A binder for this site on the DUF6894 family protein from Methylobacterium had to solve two chemical problems at once. It had to cover nonpolar side chains presented by strands and a helix, and it had to accommodate the acidic and basic residues around them, which are costly to take out of water unless they find new partners. The binder was a nanobody of 119 residues, numbered here sequentially along its chain rather than by an antibody scheme. All structures and outcomes below are predictions from a structural model, plausible but unconfirmed by experiment.

Target sequence: MPRYFFHFRDDHGSLGHVDTVLPDSGAARLAAIKMMGKVLSGEAEKMTLSEMWHLEVVDGAEAPVFALQIHSTSTGRNRRLAN

Starting nanobody: QVQLVESGGGLVQPGGSLRLSCAASGSIDNIYRIGWYRQAPGEQRESVASMNVRGRTYYADSVKGRFTISRDNAKNTVALQMNSLKPEDTAVYYCHALVFENPDLVEYWGQGTQVTVSS

Here is the predicted structure of the unmutated complex.
């Protein structure tokens, strides 16, 4: 089974990376979406949803397989652009 | 699997300080966020402070300016410096980690350490 590499970052840079063996690129895409969903759920609990998030998946040849970019904007007194 | 072991709890007078420590062991390369929750008797467990893998911090409003989270990557420990302690800070403090364990994000908890702020 191919090995896939998952790179997580936000608007300040890299948050980490993981790798695992999965049956195919469809499985890698599903895993990426599920993991990002849990990251977002945990960040929602801490009310830090005004950040940009990026997950990139590459294979063993470093070829792009899947990417997910999530951007959220708070309104009112929680605006990150003022800081 | 990740194991988390807390230390540094105890009894302290109001206005005093304590330093909690959490040692992480096992498959620690994939920790996304690590930090502290607390639970007082009759209350729900609440997040106190945490740090992501890059060092970005979160603090609950009730502890901002009094508590400081720090990390020693060489020893795989995270510490909570608690200054200006109040009776309201009395609780069991738990180390907590979010870990990427493919293909999932998994929670791990320590056993807890008691902090009591009383005269």
């Amino acid at each position: 089974m191919p090995r896939y590499f998952f790179h997580f970052r936000d608007d300040h840079g890299s948050l980490g990376h993981v790798d695992t063996v999965l049956p195919d690129s469809g499985a890698a895409r599903l895993a990426a979406i599920k993991m990002m969903g849990k990251v977002l759920s945990g960040e929602a609990e801490k009310m830090t949803l005004s950040e940009m998030w990026h997950l990139e998946v590459v294979d063993g040849a470093e070829a792009p397989v899947f990417a997910l970019q999530i951007h959220s904007t708070s309104t009112g007194r929680n605006r990150r652009l003022a800081n | 699997q990740v194991q988390l072991v807390e230390s540094g709890g105890g009894l302290v007078q109001p206005g005093g300080s304590l330093r909690l420590s959490c040692a992480a062991s096992g498959s620690i390369d994939n920790i996304y966020r690590i930090g502290w929750y607390r639970q007082a008797p009759g209350e729900q467990r609440e997040s106190v402070a945490s740090m992501n893998v890059r060092g970005r911090t979160y603090y609950a409003d009730s502890v901002k300016g009094r508590f400081t989270i720090s990390r020693d990557n060489a020893k795989n420990t995270v510490a909570l410096q608690m200054n200006s302690l109040k009776p309201e800070d009395t609780a069991v403090y738990y180390c907590h980690a979010l870990v990427f364990e493919n293909p999932d994000l998994v929670e791990y908890w320590g056993q807890g350490t008691q902090v009591t702020v009383s005269s």

In the starting model, the nanobody's CDR3 loop lay against the target's Phe8, Val18 and Val39. CDR2 ran beside target residues Asp11 to Leu15, and CDR1 reached the charged pair Glu43 and Lys46. Each step made one replacement in the parent, meaning the best design so far, and was judged against it.

The first step was Tyr58Phe in CDR2, where the tyrosine rested against the target's Lys46. Computed binding stayed about level, and the parent was kept. Phenylalanine made the same contact with the lysine. Since the two rings differ only by a hydroxyl, that group probably contributed little here.

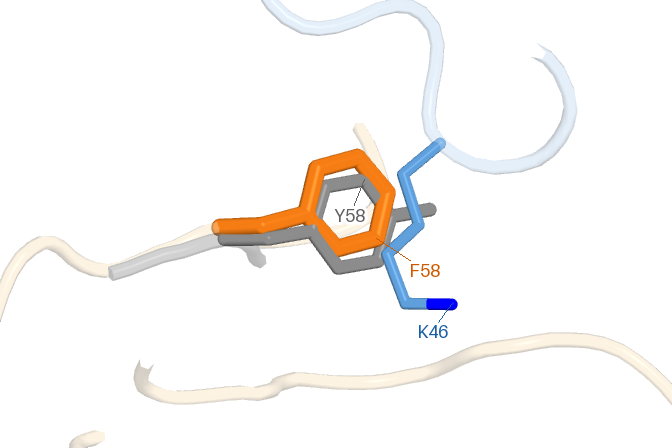
Tyr58Phe beside the target's Lys46, with the old side chain in gray, the new one in orange and target residues in blue. Here and below, any dashes link polar atoms that lie close in one sampled model; the discussion ignores those that don't recur across predictions.

Leu105Lys changed a CDR3 leucine that leaned on Lys38 and Val39 of the target helix. It was predicted to leave the complex about as stable as before and was not adopted. The new lysine only grazed the target's Lys38, and the binder's Asp104 lost its salt bridge to that residue. Gains elsewhere, including a hydrogen bond from the binder's Arg54 to the backbone of target Gly13, may have offset these losses.

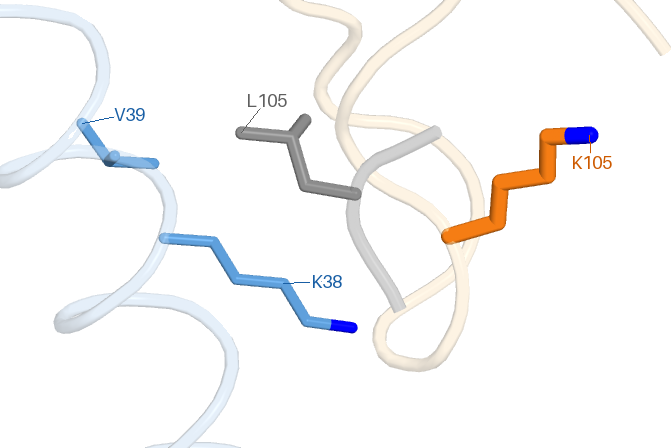
Leu105Lys with the target's Lys38 and Val39.

Leu105Val replaced the same leucine, with its contacts to the target's Lys38 and Val39, by a shorter branched residue. Computed binding went up, and this design became the parent. Valine sat against Met35 and Lys38 of the helix, while the binder's Phe100 gained contact with target Leu15. A compact nonpolar group may have let CDR3 settle more closely, enough to outweigh a lost hydrogen bond between the binder's Tyr32 and the target's Glu43.

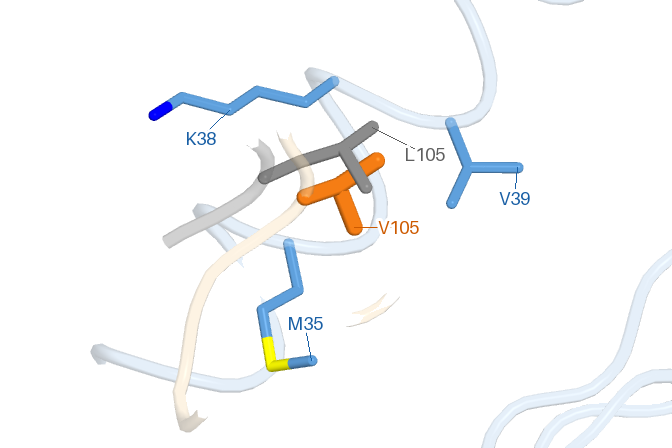
Leu105Val with the target's Met35, Lys38 and Val39.

Next, Tyr58Leu removed the aromatic ring that lay against the target's Lys46. This was predicted to destabilize the complex, so tyrosine stayed. The model could not place the variant reliably, leaving no contacts to interpret. Given that phenylalanine had been tolerated, leucine may have been a poor substitute for a flat ring along the lysine chain.

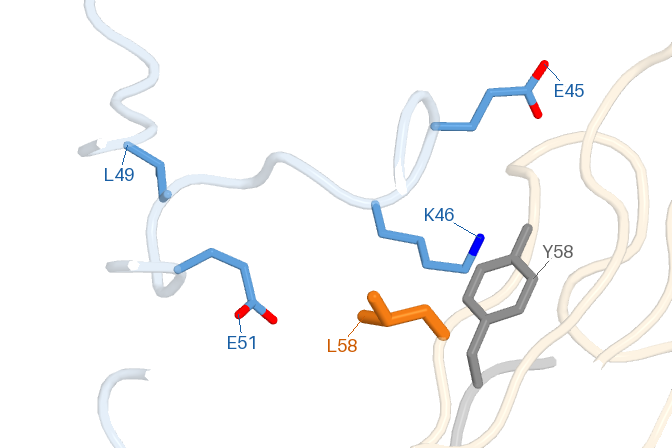
Tyr58Leu with the target's Glu45, Lys46, Leu49 and Glu51.

Phe100Asn put a small amide in CDR3 in place of a ring that touched the target's Phe8, Leu15 and Gly16. Computed binding fell sharply, and the replacement was discarded. No dependable binding arrangement emerged. Asparagine would cover much less of this nonpolar strand surface, and its amide would probably shed water without finding hydrogen-bonding partners in return.

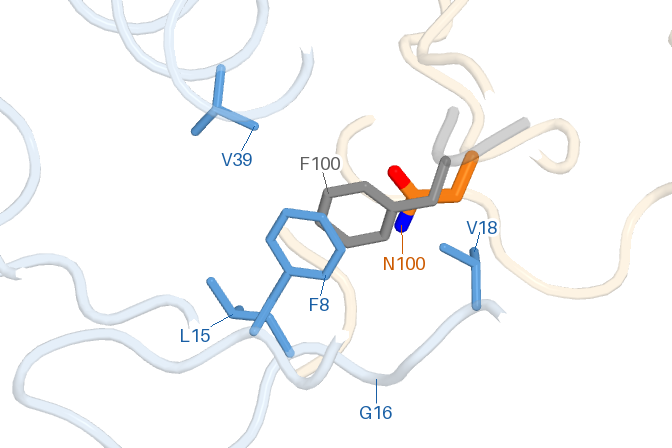
Phe100Asn with the target's Phe8, Leu15, Gly16, Val18 and Val39.

Phe100Leu exchanged that ring over the target's Phe8, Leu15 and Gly16 for an aliphatic side chain. The predicted stability hardly moved, and the parent retained phenylalanine. Leucine still reached Phe8 and Gly16, although it missed Leu15 and the binder's Val105 lost touch with target Met35. Aromaticity therefore seemed dispensable, provided the side chain had enough nonpolar bulk and reach.

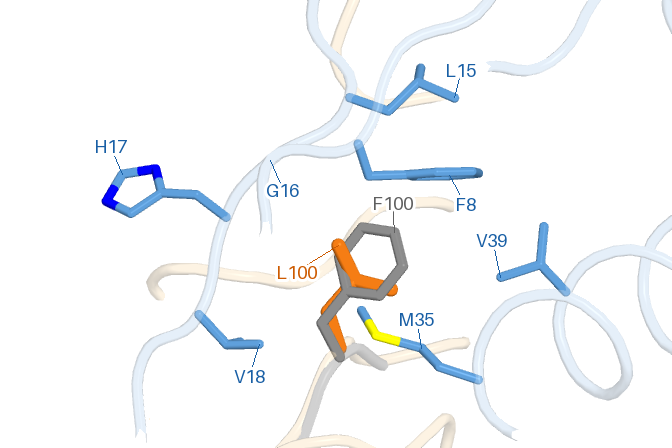
Phe100Leu with the target's Phe8, Leu15, Gly16, His17, Val18, Met35 and Val39.

In CDR2, Arg56Ser shortened a residue that hydrogen-bonded to the target's His12 in the current parent. Computed binding went down, and arginine was kept. Serine made no lasting contact with the target, and the binder's Pro103 came away from target Thr20, though Phe100 gained a contact with target Val18. Serine can also form hydrogen bonds, but it was probably too short to reach the loop bearing His12.

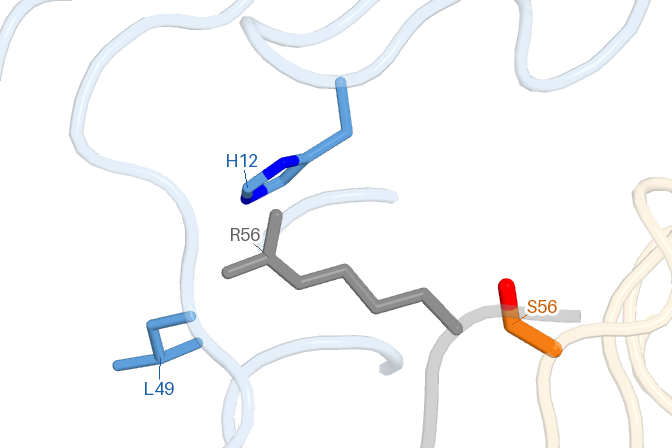
Arg56Ser with the target's His12 and Leu49.

Arg33Gln removed the charge from a CDR1 residue that formed a salt bridge with the target's Glu43 and also lay against Lys46. The complex was predicted to be neither more nor less stable, so the parent stood. Glutamine hydrogen-bonded to both target residues, and the binder's Arg56 formed a salt bridge with target Asp11. An amide both donates and accepts hydrogen bonds, which likely made it a fair substitute between opposite charges.

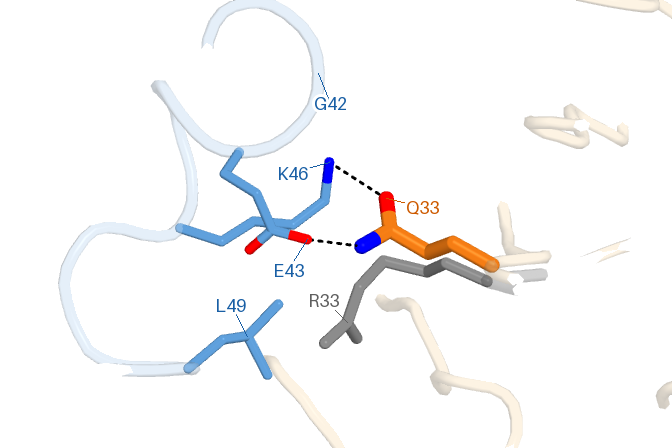
Arg33Gln with the target's Gly42, Glu43, Lys46 and Leu49.

Val53Asp introduced a carboxylate where a CDR2 valine touched the target's Leu15. The model predicted a strong destabilization, and the replacement was dropped. The variant had no trustworthy docked position. The likely cause was the price of pressing a charged group against leucine, which offers it nothing in exchange for lost water.

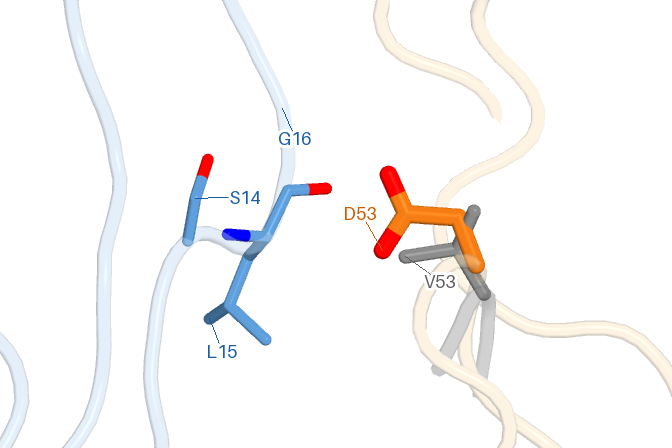
Val53Asp with the target's Ser14, Leu15 and Gly16.

Pro103Ala opened up a CDR3 position whose proline ring contacted the target's Thr20 and Ala31. It was predicted to stabilize the complex and joined Val105 in the parent. Alanine touched the target's Phe6 instead, and the binder's Phe100 added a contact with target Val18. Proline restricts the backbone, so its removal may have allowed the loop to fit the strands better, although the smaller side chain could also have been responsible.

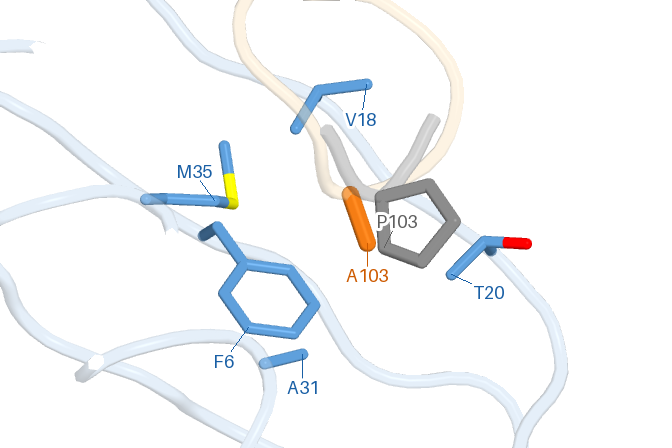
Pro103Ala with the target's Phe6, Val18, Thr20, Ala31 and Met35.

Leu98Arg altered a CDR3 residue that had no consistent contact with the target. Computed binding rose, and the arginine was carried forward. It hydrogen-bonded to the backbone of target Lys38 and lay against Gly42. Carbonyl oxygens near the end of a helix are often available as acceptors, and arginine probably helped by reaching one with a donor group that leucine lacks.

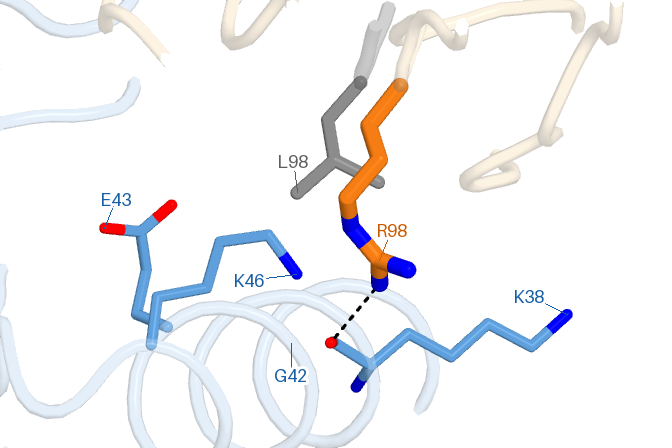
Leu98Arg with the target's Lys38, Gly42, Glu43 and Lys46.

Phe100Ile was made in a parent whose phenylalanine now spanned the target's Phe8, Leu15, Gly16, Val18 and Val39. Computed binding dropped steeply, and the parent was unchanged. Isoleucine retained only Phe8 and Val18. It is as large as the leucine tolerated earlier, but branches at the beta carbon, next to the backbone, whereas leucine and phenylalanine branch farther out. Shape thus appeared to matter as well as hydrophobicity, with the caveat that leucine had been tested in an earlier parent.

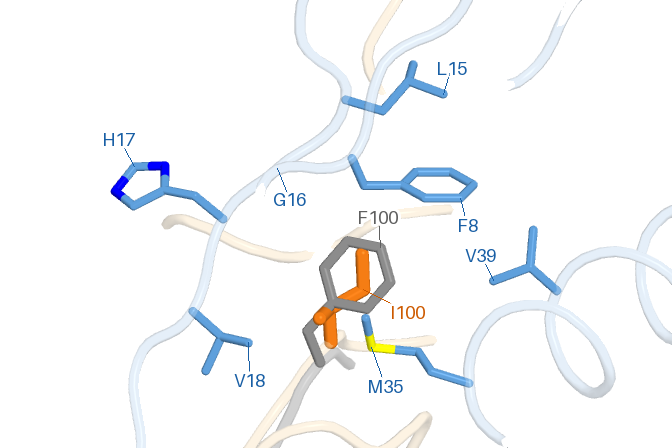
Phe100Ile with the target's Phe8, Leu15, Gly16, His17, Val18, Met35 and Val39.

Arg54Ile placed a nonpolar residue in CDR2 where arginine lay along the target's His12 and Gly13. No appreciable change in binding was predicted, and arginine remained. Isoleucine covered the same residues and extended to Ser14 and Leu15. The positive charge was apparently not essential, and the wider contact brought no evident benefit.

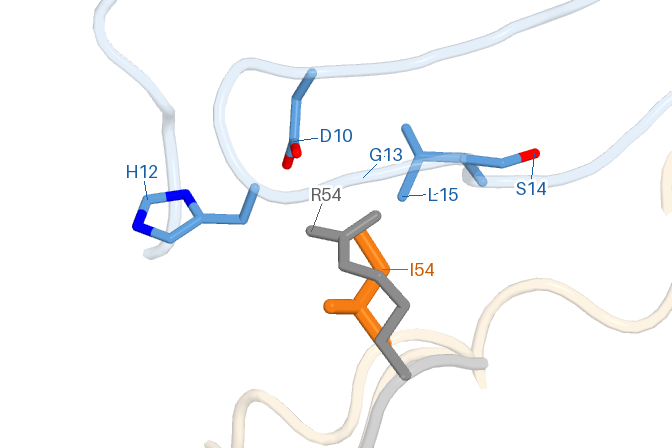
Arg54Ile with the target's Asp10, His12, Gly13, Ser14 and Leu15.

With Val105Trp, the largest side chain took over from the valine that touched the target's Met35 and Lys38. This was predicted to destabilize the complex greatly and was rejected. Tryptophan contacted the target's Phe8, Val18, Met35, Lys38 and Val39 and hydrogen-bonded to the Met35 backbone, but the whole nanobody shifted. Its Tyr32 and Asn52 found new contacts, while its Val53 left target Leu15 and its Arg54 left target His12 and Gly13. The indole seemed to win its own contacts at the expense of the wider fit.

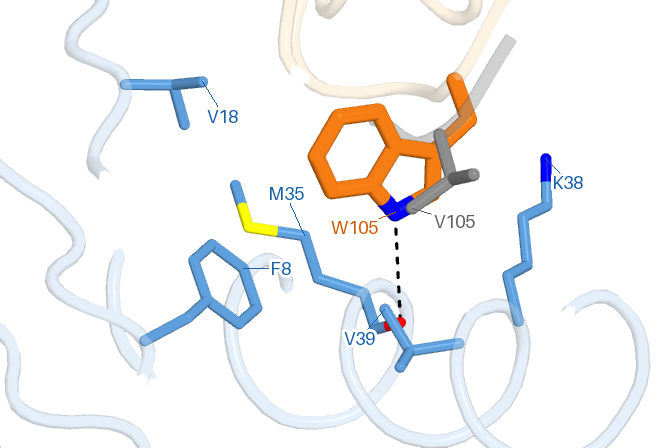
Val105Trp with the target's Phe8, Val18, Met35, Lys38 and Val39.

Tyr58Asp swapped the CDR2 ring lying against the target's Lys46 for a short acidic side chain. Computed binding went up, and the variant became the parent. Aspartate touched Lys46 and Met47 and hydrogen-bonded to the backbone of Met47 and Thr48. The binder also gained hydrogen bonds from framework Tyr37 to target Glu45 and from Arg56 to target Ser50. A carboxylate can accept bonds from exposed backbone NH groups in a loop. That may explain why it surpassed the rings, while leucine, with neither a flat face nor an acceptor, fell short of them.

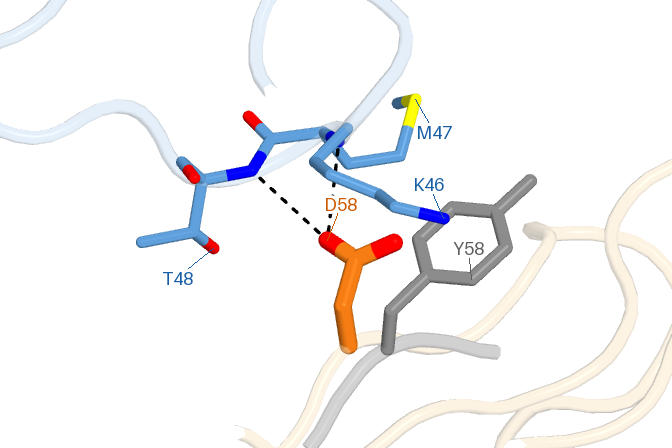
Tyr58Asp with the target's Lys46, Met47 and Thr48.

Phe100Val put a small nonpolar residue in place of the ring covering the target's Phe8, Leu15, Gly16, Val18 and Val39. A large loss of stability was predicted, so phenylalanine stayed. The model could not settle on a placement for this variant. Valine shares the beta branching of isoleucine and is smaller still, so it probably could not fill the space.

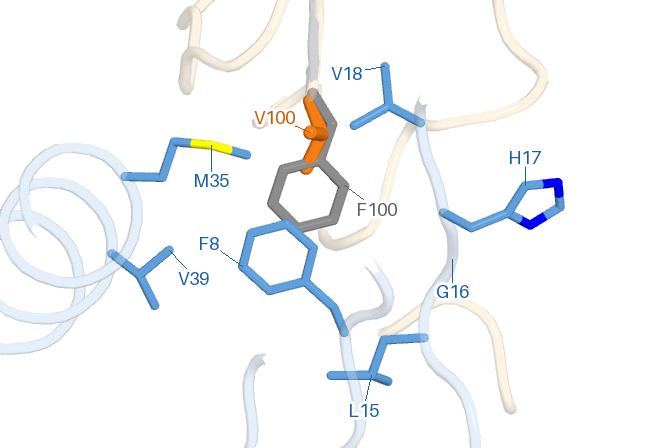
Phe100Val with the target's Phe8, Leu15, Gly16, His17, Val18, Met35 and Val39.

Arg33Asp reversed the charge of the CDR1 residue that paired with the target's Glu43 while sitting close to the like-charged Lys46. Computed binding was essentially unchanged, and the replacement was not kept. Aspartate formed a salt bridge with Lys46 and now had Glu43 as its like-charged neighbor. Either charge met both an attraction and a repulsion, which plausibly explained why arginine, aspartate and neutral glutamine fared alike.

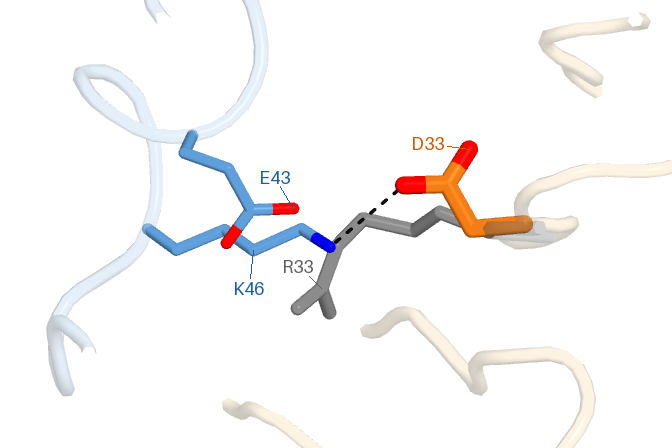
Arg33Asp with the target's Glu43 and Lys46.

The best design overall carried Tyr58Asp/Leu98Arg/Pro103Ala/Leu105Val. Its computed binding was far above that of the starting nanobody, and its interface was modelled with confidence.

Final nanobody: QVQLVESGGGLVQPGGSLRLSCAASGSIDNIYRIGWYRQAPGEQRESVASMNVRGRTDYADSVKGRFTISRDNAKNTVALQMNSLKPEDTAVYYCHARVFENADVVEYWGQGTQVTVSS

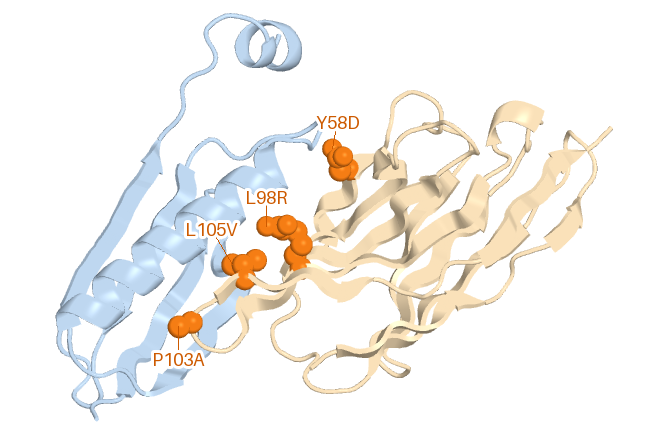
The whole final complex, with the target in pale blue, the binder in pale orange and the side chains that differ from the start as orange spheres.

Taken together, the predictions favored a nonpolar center built on binder Phe100, covering the target's Phe8, Leu15, Gly16, Val18 and Val39. Leucine could stand in, but asparagine and the beta-branched residues could not. Around it they favored valine at binder position 53 against target Leu15, compact valine at 105 against the target helix, and alanine rather than proline at 103 near target Phe6.

At the rim, they favored polar groups able to reach specific partners: Asp58 for the target backbone at Met47 and Thr48, Arg98 for the backbone at Lys38, and long Arg56 for His12 and Ser50. Binder positions 33 and 54 tolerated quite different chemistry. The choices to avoid, by these predictions, were a carboxylate at 53, a short side chain at 56, leucine at 58, and bulk at 105 that pushes the nanobody out of position.